# Supplementary Note: Sequential Swaps in a Minibinder for a VRR-NUC Domain-Containing Protein

The target is a VRR-NUC domain-containing protein from metagenomes, and the binder is a minibinder of 93 residues.

Target sequence: MIELTEAQVKYAVNEYLETMMAMGKLYFERLNAGNFIEVRGETRRRIKGAKKGTSDFFVIQGGEGAHELLTFVTFVEVKSSKGKQSPDQLEFEEMITKYHCRYAVVRSVDELQEVLG

Starting binder sequence: SRSRESAEAALREAIEVISELLFSEESPAWIIVILDDEGPLLIIFIRRSGRGFRAVVLDGQNRLVFADRRRSFDDLLRSLRRFLRRVVRELRR

Backbone model:
Amino acid sequence: MIELTEAQVKYAVNEYLETMMAMGKLYFERLNAGNFIEVRGETRRRIKGAKKGTSDFFVIQGGEGAHELLTFVTFVEVKSSKGKQSPDQLEFEEMITKYHCRYAVVRSVDELQEVLG
Amino acid sequence: SRSRESAEAALREAIEVISELLFSEESPAWIIVILDDEGPLLIIFIRRSGRGFRAVVLDGQNRLVFADRRRSFDDLLRSLRRFLRRVVRELRR
Repeated sequence: MIELTEAQVKYAVNEYLETMMAMGKLYFERLNAGNFIEVRGETRRRIKGAKKGTSDFFVIQGGEGAHELLTFVTFVEVKSSKGKQSPDQLEFEEMITKYHCRYAVVRSVDELQEVLG
Repeated sequence: SRSRESAEAALREAIEVISELLFSEESPAWIIVILDDEGPLLIIFIRRSGRGFRAVVLDGQNRLVFADRRRSFDDLLRSLRRFLRRVVRELRR
């Protein structure tokens, strides 16, 4: 039984997402370290910790059925079968879920498919 | 009203953020969350995409309310800024 590296899983996830986007099923982008700004009223703050823990991808999908007017944003972190989130990644997860976005750690394309539906 | 004033203040501050990005040489990757006193108002995603740059904006109900793609980052930011200014005008009627 062959255990895939994180890079191999990430490659497979990217290929799947490219295929789904070409079919018009979703929109996705790869994320590197990014800049995150919260604007509340007349104040703003840059959220520095999110920069290090930013997930590997984000995915945008339309809703179905009762939720067909909604859009779902899912931040996807890829790990090998034994990989774990870093403290920075856990902080990123906590942050983006406050803004009604979904967060998932996936270790295979099958797991990604289960999350995205 | 109170909600309206909070939303306008946040949108105007976000327009300033976008204006500052126009004069910077920072990364084109941005996530900007705009909140009023009732919670998330808009979420803006900006990323490099292929040969150009993309922006998408969701409202507080996760509806896609703006999307654009430009080859120039500055052109994309100007397009996004025009959208935000339009939202501010609509708040005033």

Structures and outcomes alike are computed: a structure prediction model's score for the interface, not a laboratory assay, sorts every swap below.

## Step 1: V17L and N62I

The starting design serves as the first reference. V17, on the binder's first helix, packs against the target's R44. N62, in a loop, pairs backbone to backbone with the target's T71 and also rests against it. V17L lengthens one nonpolar side chain, while N62I replaces a polar one with a branched hydrocarbon. Together the swaps score below the reference, which stays in place. The variant has no reliable predicted pose, so its contacts cannot be read and the cause stays open.

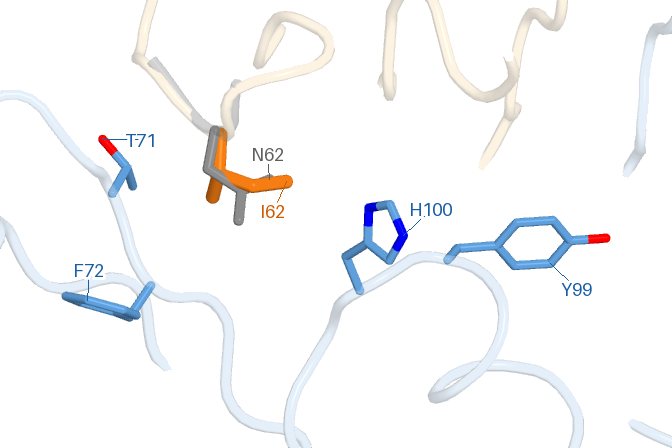
Close-up of N62I laid onto the earlier design's pose, with the old side chain in gray, the new one in orange and target residues T71, F72, Y99 and H100 in blue. These views use one predicted model apiece and draw its polar contacts as dashes; some don't hold up in repeat predictions, and the text doesn't count them.

## Step 2: W30L

W30 sits on the binder's first strand, where its broad ring system covers the target's N35, I37 and R46. W30L keeps the position nonpolar but removes the aromatic surface. The swap is computed to be strongly unfavorable, and the reference is unchanged. No dependable pose comes with it. A plausible reason is that leucine is too small to cover the same three residues.

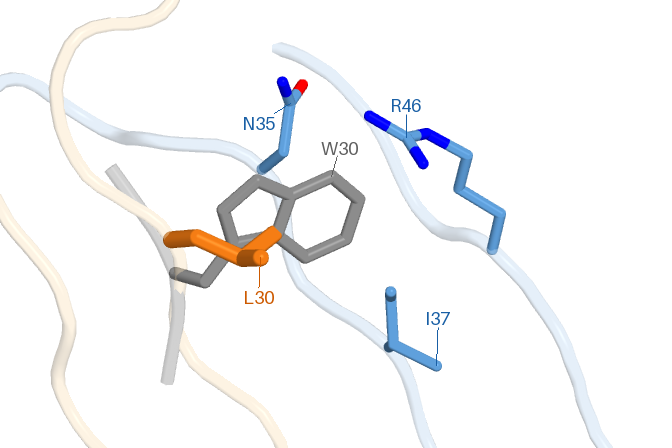
Close-up of W30L, with target residues N35, I37 and R46.

## Step 3: I31L, L35D, S49R and L64S

Two of these positions lie on the first strand. I31 packs on the target's F36 and pairs through its backbone with N35 and I37; L35 packs on E38, R40 and Y99 and pairs with V39 and G41. The other two are loop residues at the margin, S49 near the target's E29 and L64 near T71. The four swaps together score below the reference, which is kept. The new contacts cannot be trusted, and no single swap can be blamed. One possible contributor is L35D, which puts a negative charge beside the target's acidic E38.

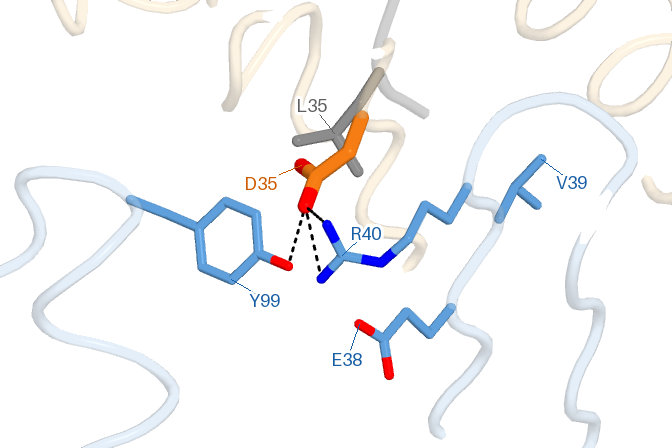
Close-up of L35D, with target residues E38, V39, R40 and Y99.

## Step 4: S6M, A10S, S24E and R47W

On the first helix, S6 only grazes the target's G41 and A10 packs against it. S24, in a loop, has no lasting contact. R47, on the second strand, lies along the target's E29, and its side chain hydrogen-bonds to the backbone of R30. As a set, the swaps score far above the reference and become the new one.

M6 now packs on R40, the S10 side chain hydrogen-bonds to the backbone of G41, and E24 forms a salt bridge with R46. W47 packs across Y27, E29, F58 and I60 and hydrogen-bonds to Y27. Elsewhere, the binder's I31 reaches F92, I43 reaches Y99 and F45 reaches C101, while L58 loses V73. The gain probably reflects more nonpolar and charge-matched contact, but it belongs to the group, not to any one member.

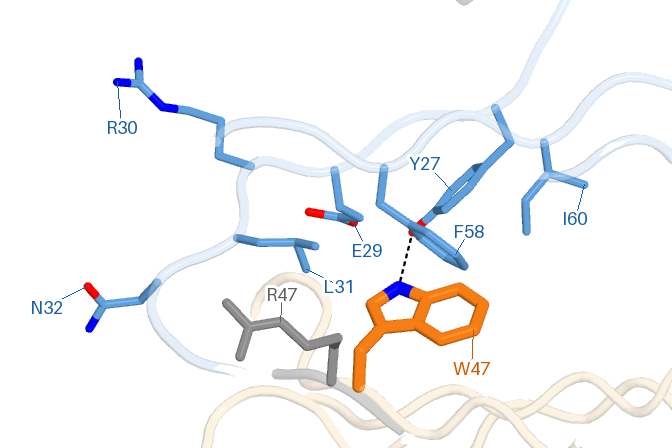
Close-up of R47W, with target residues Y27, E29, R30, L31, N32, F58 and I60.

## Step 5: L64R

L64 is a loop residue with only a light touch on the target's T71. L64R exchanges it for a long, positively charged side chain. This swap is computed to be unfavorable and is not carried forward. R64 does hydrogen-bond to T71, and the backbone of the binder's G60 gains a bond to H100. Meanwhile A29 loses its backbone pairing with N35, I31 loses F92, and F45 trades C101 for I60. The new polar contact apparently does not repay those losses.

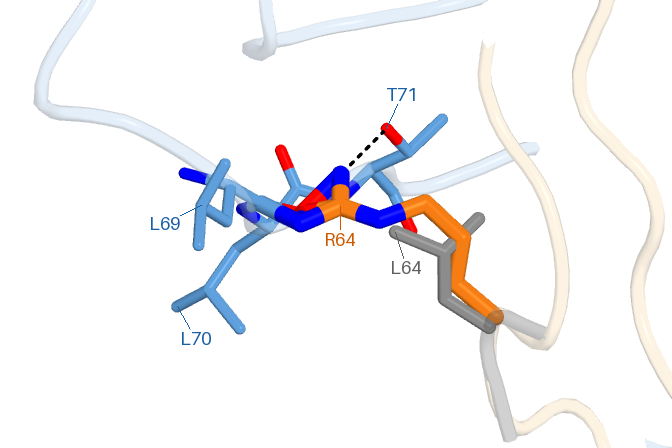
Close-up of L64R, with the old binder laid onto the new pose and target residues L69, L70 and T71.

## Step 6: S27Q and W30L

S27, in the loop before the first strand, hydrogen-bonds to the target's N35. W30 again covers N35, I37 and R46. S27Q lengthens a polar side chain, and W30L repeats the earlier loss of the aromatic ring. The pair scores below the reference, which remains. Q27 finds no stable partner, and L30 keeps only N35. The salt bridge from E24 to R46 and the hydrogen bond from W47 to Y27 also vanish. Lost aromatic coverage at position 30 is a likely factor, though this step alone cannot separate the two swaps.

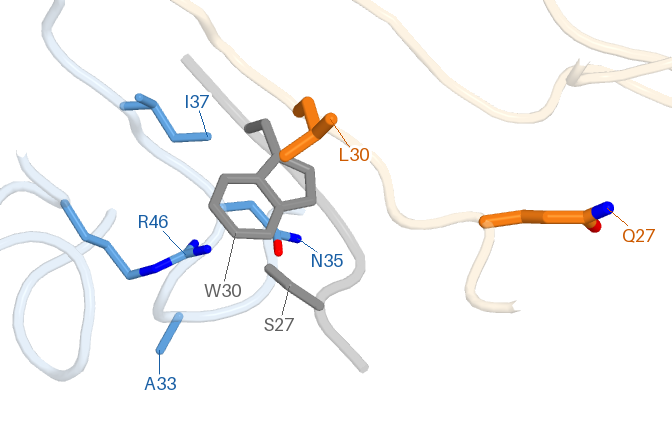
Close-up of W30L and S27Q, with target residues A33, N35, I37 and R46.

## Step 7: S27Q

Here S27Q is made alone, with W30 left intact. The residue being replaced is the same loop serine, hydrogen-bonded to the target's N35. By itself the swap is computed to be favorable, and it enters the reference. The comparison with step 6 therefore places the harm there on W30L. The contacts do not explain the improvement: Q27 has no settled contact with the target, and S49 loses its hydrogen bond to E29.

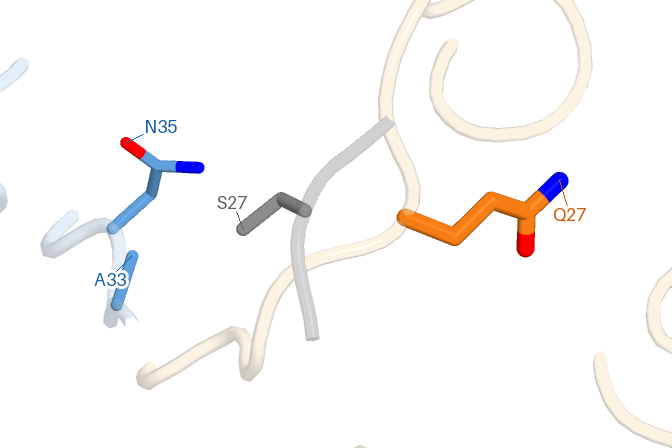
Close-up of S27Q, with target residues A33 and N35.

## Step 8: I43K and R48P

Both positions are on the second strand. I43 packs on the target's Y99, while R48 makes only marginal contact with E29. I43K introduces a long, positively charged side chain, and R48P removes one. The pair scores above the reference and replaces it. K43 still packs on Y99 and adds a side-chain hydrogen bond to that residue's backbone; P48 stays at the margin of E29. In addition, I32 now packs on I37, S49 regains its bond to E29, and R54 hydrogen-bonds to Y27. Lysine can offer both a hydrocarbon chain and a polar end, which may help at position 43, but the two swaps are not separated.

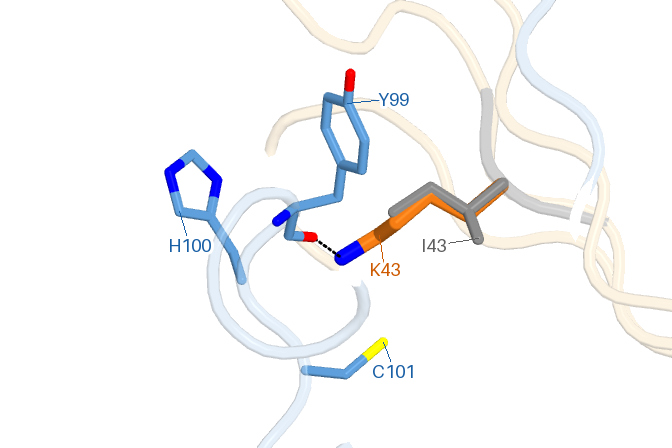
Close-up of I43K, with target residues Y99, H100 and C101.

## Step 9: S10T and P40S

S10, on the first helix, uses its side chain to hydrogen-bond to the backbone of the target's G41. P40, in a loop, packs on Y99 and H100. S10T adds a methyl group, and P40S gives up a nonpolar ring for a small polar group. The result falls far below the reference, which stands. There is no credible pose to inspect. Less nonpolar contact with Y99 and H100 could contribute, but either swap may be responsible.

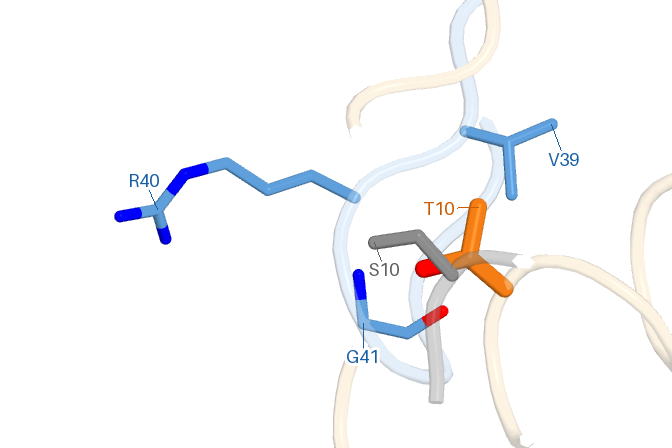
Close-up of S10T laid onto the earlier design's pose, with target residues V39, R40 and G41.

## Step 10: M6Y and L58F

M6, on the first helix, packs on the target's R40. L58, on the third strand, packs on T71. Both swaps bring in a larger aromatic side chain. The pair scores far below the reference and is dropped. Y6 covers both R40 and G41, and F58 moves from T71 to V73. L35 gains E38, but W47 and V56 both lose I60. The added bulk may disturb neighboring packing, although the contacts do not show which swap matters.

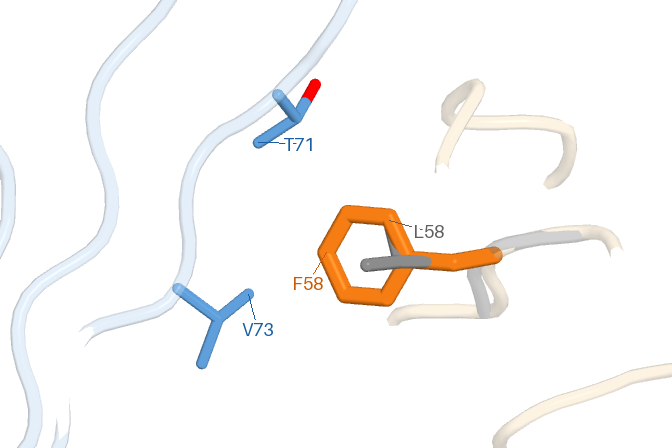
Close-up of L58F, with target residues T71 and V73.

## Step 11: E16P

E16 lies within the first helix and comes only lightly near the target's R44. E16P replaces it with proline. The swap is computed to be strongly unfavorable, so the reference holds. The modelled pose is too uncertain for its contacts to be listed. Proline generally disrupts a helix when placed inside one, so the likely damage is to the binder's own fold rather than to a contact at position 16.

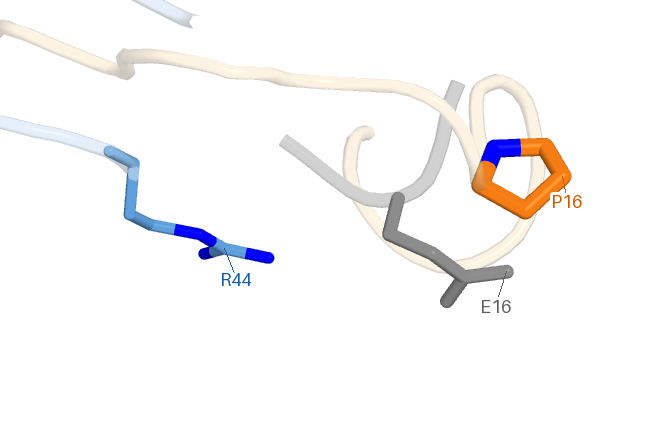
Close-up of E16P laid onto the earlier design's pose, with target residue R44.

## Step 12: W47V and R54M

W47, on the second strand, packs on the target's Y27, E29, F58 and I60 and hydrogen-bonds to Y27. R54, on the neighboring third strand, also packs on Y27 and hydrogen-bonds to it. W47V trims a large aromatic side chain, and R54M turns a charged one nonpolar. Together they score above the reference and are carried forward.

V47 packs on E29, L31 and F58, while M54 keeps Y27. Three contacts disappear elsewhere: E24 with R46, E26 with K51, and I32 with I37. Two nonpolar side chains may simply suit this patch better, but the pair cannot be divided.

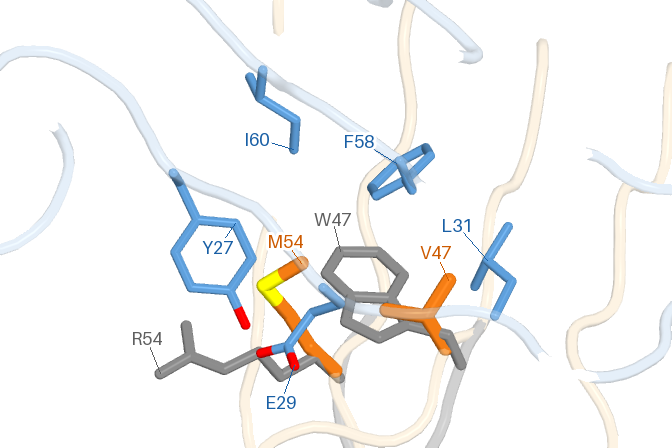
Close-up of W47V and R54M, with target residues Y27, E29, L31, F58 and I60.

## Step 13: E16D, I32A, N62F and R63Q

E16, on the first helix, is near the target's R44, and I32, on the first strand, grazes I37 and V39. N62 pairs through its backbone with T71, and its side chain hydrogen-bonds to the backbone of H100. R63, beside it in the loop, brushes L69 and L70. The four swaps score far below the reference, which is retained. The model offers no pose firm enough to interpret. N62F cannot make the asparagine's side-chain hydrogen bond, a possible part of the cost among four changes.

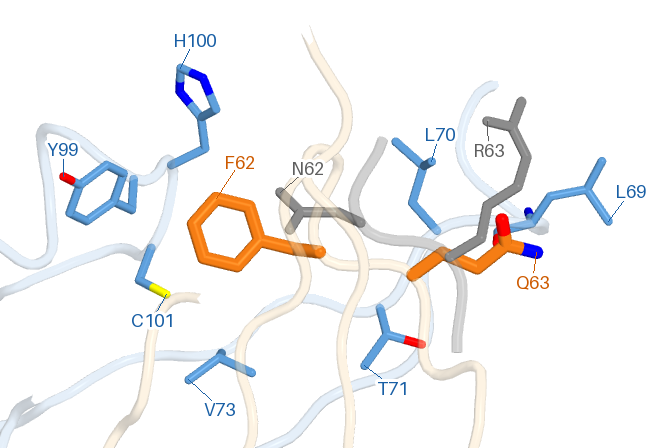
Close-up of N62F and R63Q laid onto the earlier design's pose, with target residues L69, L70, T71, V73, Y99, H100 and C101.

## Step 14: A14V and D37A

A14, on the first helix, lightly meets the target's V39. D37, in the loop after the first strand, forms a salt bridge with R40. A14V enlarges a nonpolar side chain, and D37A removes a negative charge. The pair is computed to be unfavorable, leaving the reference as it was. V14 does pack on V39, but A37 only skims R40, and P28 loses A33. Losing the charge pair with R40 is a reasonable suspect, not an isolated cause.

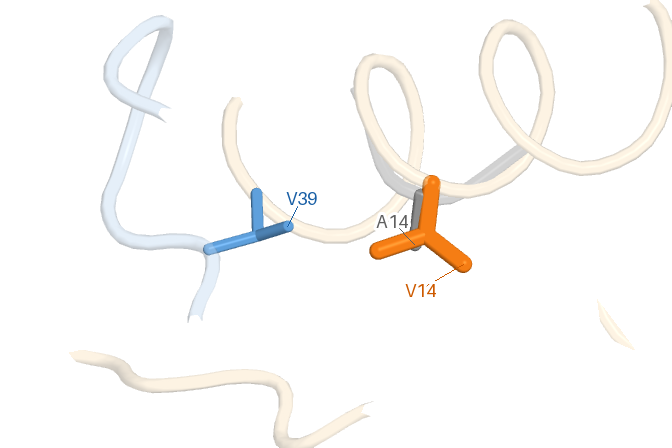
Close-up of A14V, with target residue V39.

## Step 15: A29T and V33F

Both residues are on the first strand. A29 pairs backbone to backbone with the target's A33 and N35. V33 pairs likewise with I37 and V39 and packs on F36 and Y99. A29T adds a polar, branched side chain, and V33F a much larger aromatic one. Their combined score is below that of the reference, which continues.

T29 keeps its pairing, packs on L31 and G34, and hydrogen-bonds to N32. F33 holds exactly the partners V33 had, and L35 gains E38. However, P28 loses A33, K43 loses Y99 and V47 loses L31. Extra size on this strand may push neighbors away.

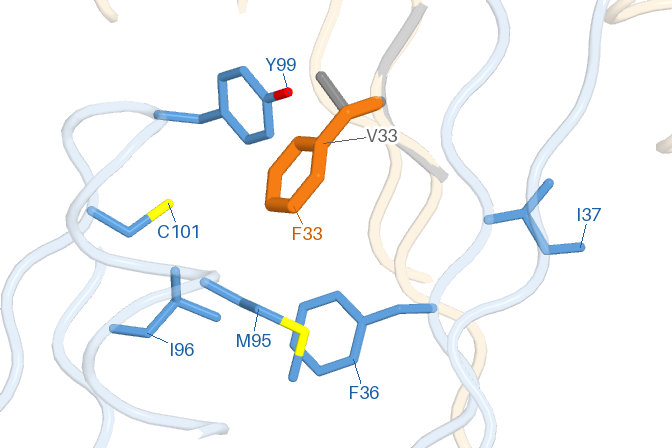
Close-up of V33F, with target residues F36, I37, M95, I96, Y99 and C101.

## Step 16: L35V

L35, on the first strand, pairs through its backbone with the target's V39 and packs on R40 and Y99. L35V shortens the side chain but keeps it nonpolar. The score is essentially level with the reference, which is not replaced. V35 retains all of those contacts. Around it, E24 regains R46 and P40 gains H100, while D37 loses R40 and V47 loses E29. Similar nonpolar character probably accounts for the small effect.

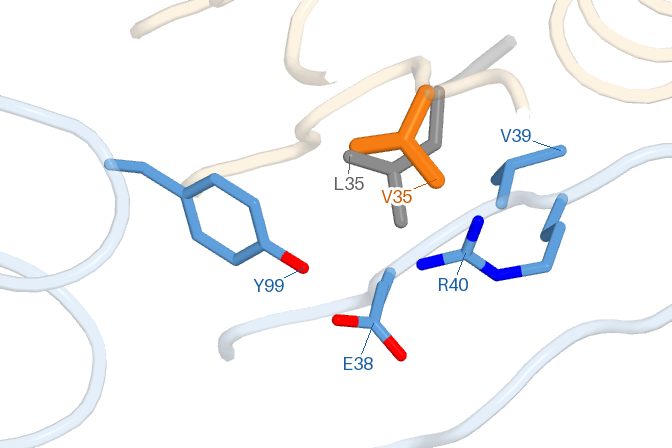
Close-up of L35V, with target residues E38, V39, R40 and Y99.

## Step 17: S49A and L64M

S49, in a loop, hydrogen-bonds to the target's Y27 and E29. L64, in another loop, is at the edge of T71. S49A removes a hydroxyl group, and L64M exchanges one nonpolar side chain for another. No meaningful change in score follows, and the reference stays. A49 only lightly meets Y27 and E29, M64 lies near I60 and T71, and V56 loses I60. The serine's hydrogen bonds may add little here, unless L64M masks their loss.

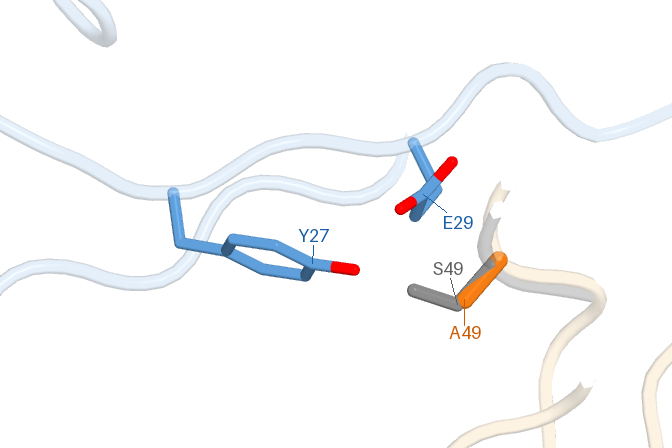
Close-up of S49A, with target residues Y27 and E29.

## Step 18: F45M and L58I

F45, on the second strand, packs on the target's F58, V73, F75 and C101. L58, on the third, packs on T71. F45M replaces an aromatic ring with a flexible chain, and L58I changes only the branching. The pair scores far below the reference and is not adopted.

M45 keeps F58 and V73 but loses F75 and C101, whereas I58 holds T71 and adds V73. E24 regains R46, but D37 loses R40, V47 loses L31, and N62 loses its side-chain bond to H100. Reduced aromatic contact at position 45 may be important, though L58I is not ruled out.

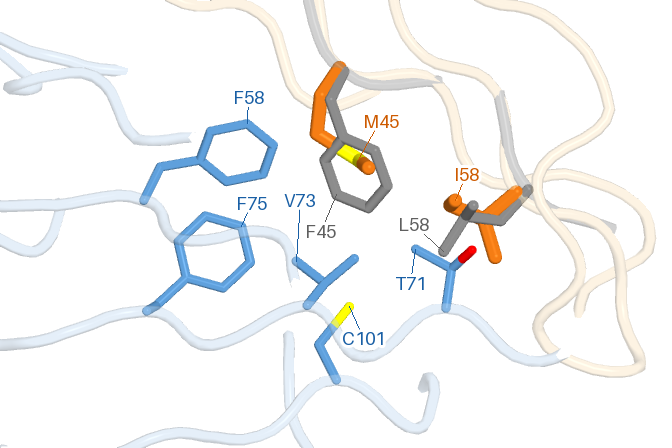
Close-up of F45M and L58I, with target residues F58, T71, V73, F75 and C101.

## Final design and what the target favors

The best design overall is the reference set at step 12. It scores far above the starting design and differs from it by S6M, A10S, S24E, S27Q, I43K, R47V, R48P and R54M.

Final binder sequence: SRSREMAEASLREAIEVISELLFEEEQPAWIIVILDDEGPLLKIFIVPSGRGFMAVVLDGQNRLVFADRRRSFDDLLRSLRRFLRRVVRELRR

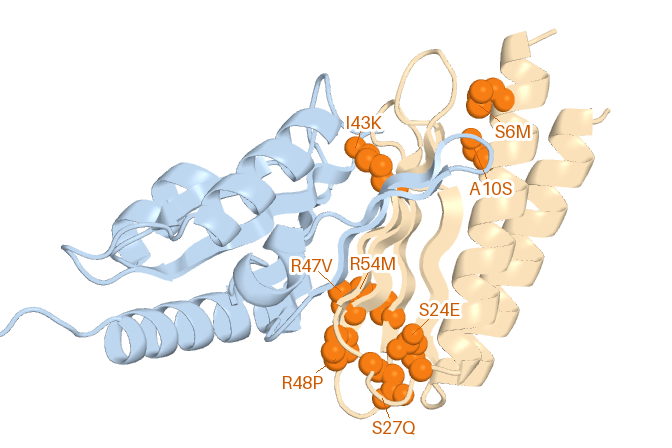
The whole final complex, with the target in pale blue, the binder in pale orange and the side chains that differ from the start as orange spheres.

The predictions favor a binder whose first strand pairs with the target's strand around N35, I37 and V39. On that strand, W30 is the clearest requirement: leucine is computed to be unfavorable both times, and step 7 confirms its cost. Position 35 accepts leucine or valine, so a nonpolar side chain appears sufficient; aspartate appears only in an unfavorable group.

Around the target's Y27, E29 and F58, the modelled gains favor nonpolar side chains at positions 47 and 54. Tryptophan and valine at 47 both arrive in favorable groups, so a large ring is not essential there. Nearby, F45 and L58 are best kept, although their replacements were never tested singly.

The target's R40, R44 and R46 offer positive charge. Acidic residues at binder positions 13, 20 and 37 suit R44 and R40, but only D37 was changed, and only alongside A14V. The E24 contact with R46 comes and goes without tracking the score. Near the target's Y99, K43 combines packing with a hydrogen bond, again with the credit shared.

The predictions advise against proline at position 16 in the helix and arginine at position 64. They also urge caution with changes at S10, P40 and N62, where every group that alters the final residue scores lower. Finally, a new contact is not enough: several variants gain one and still score worse, so the whole interface has to be weighed.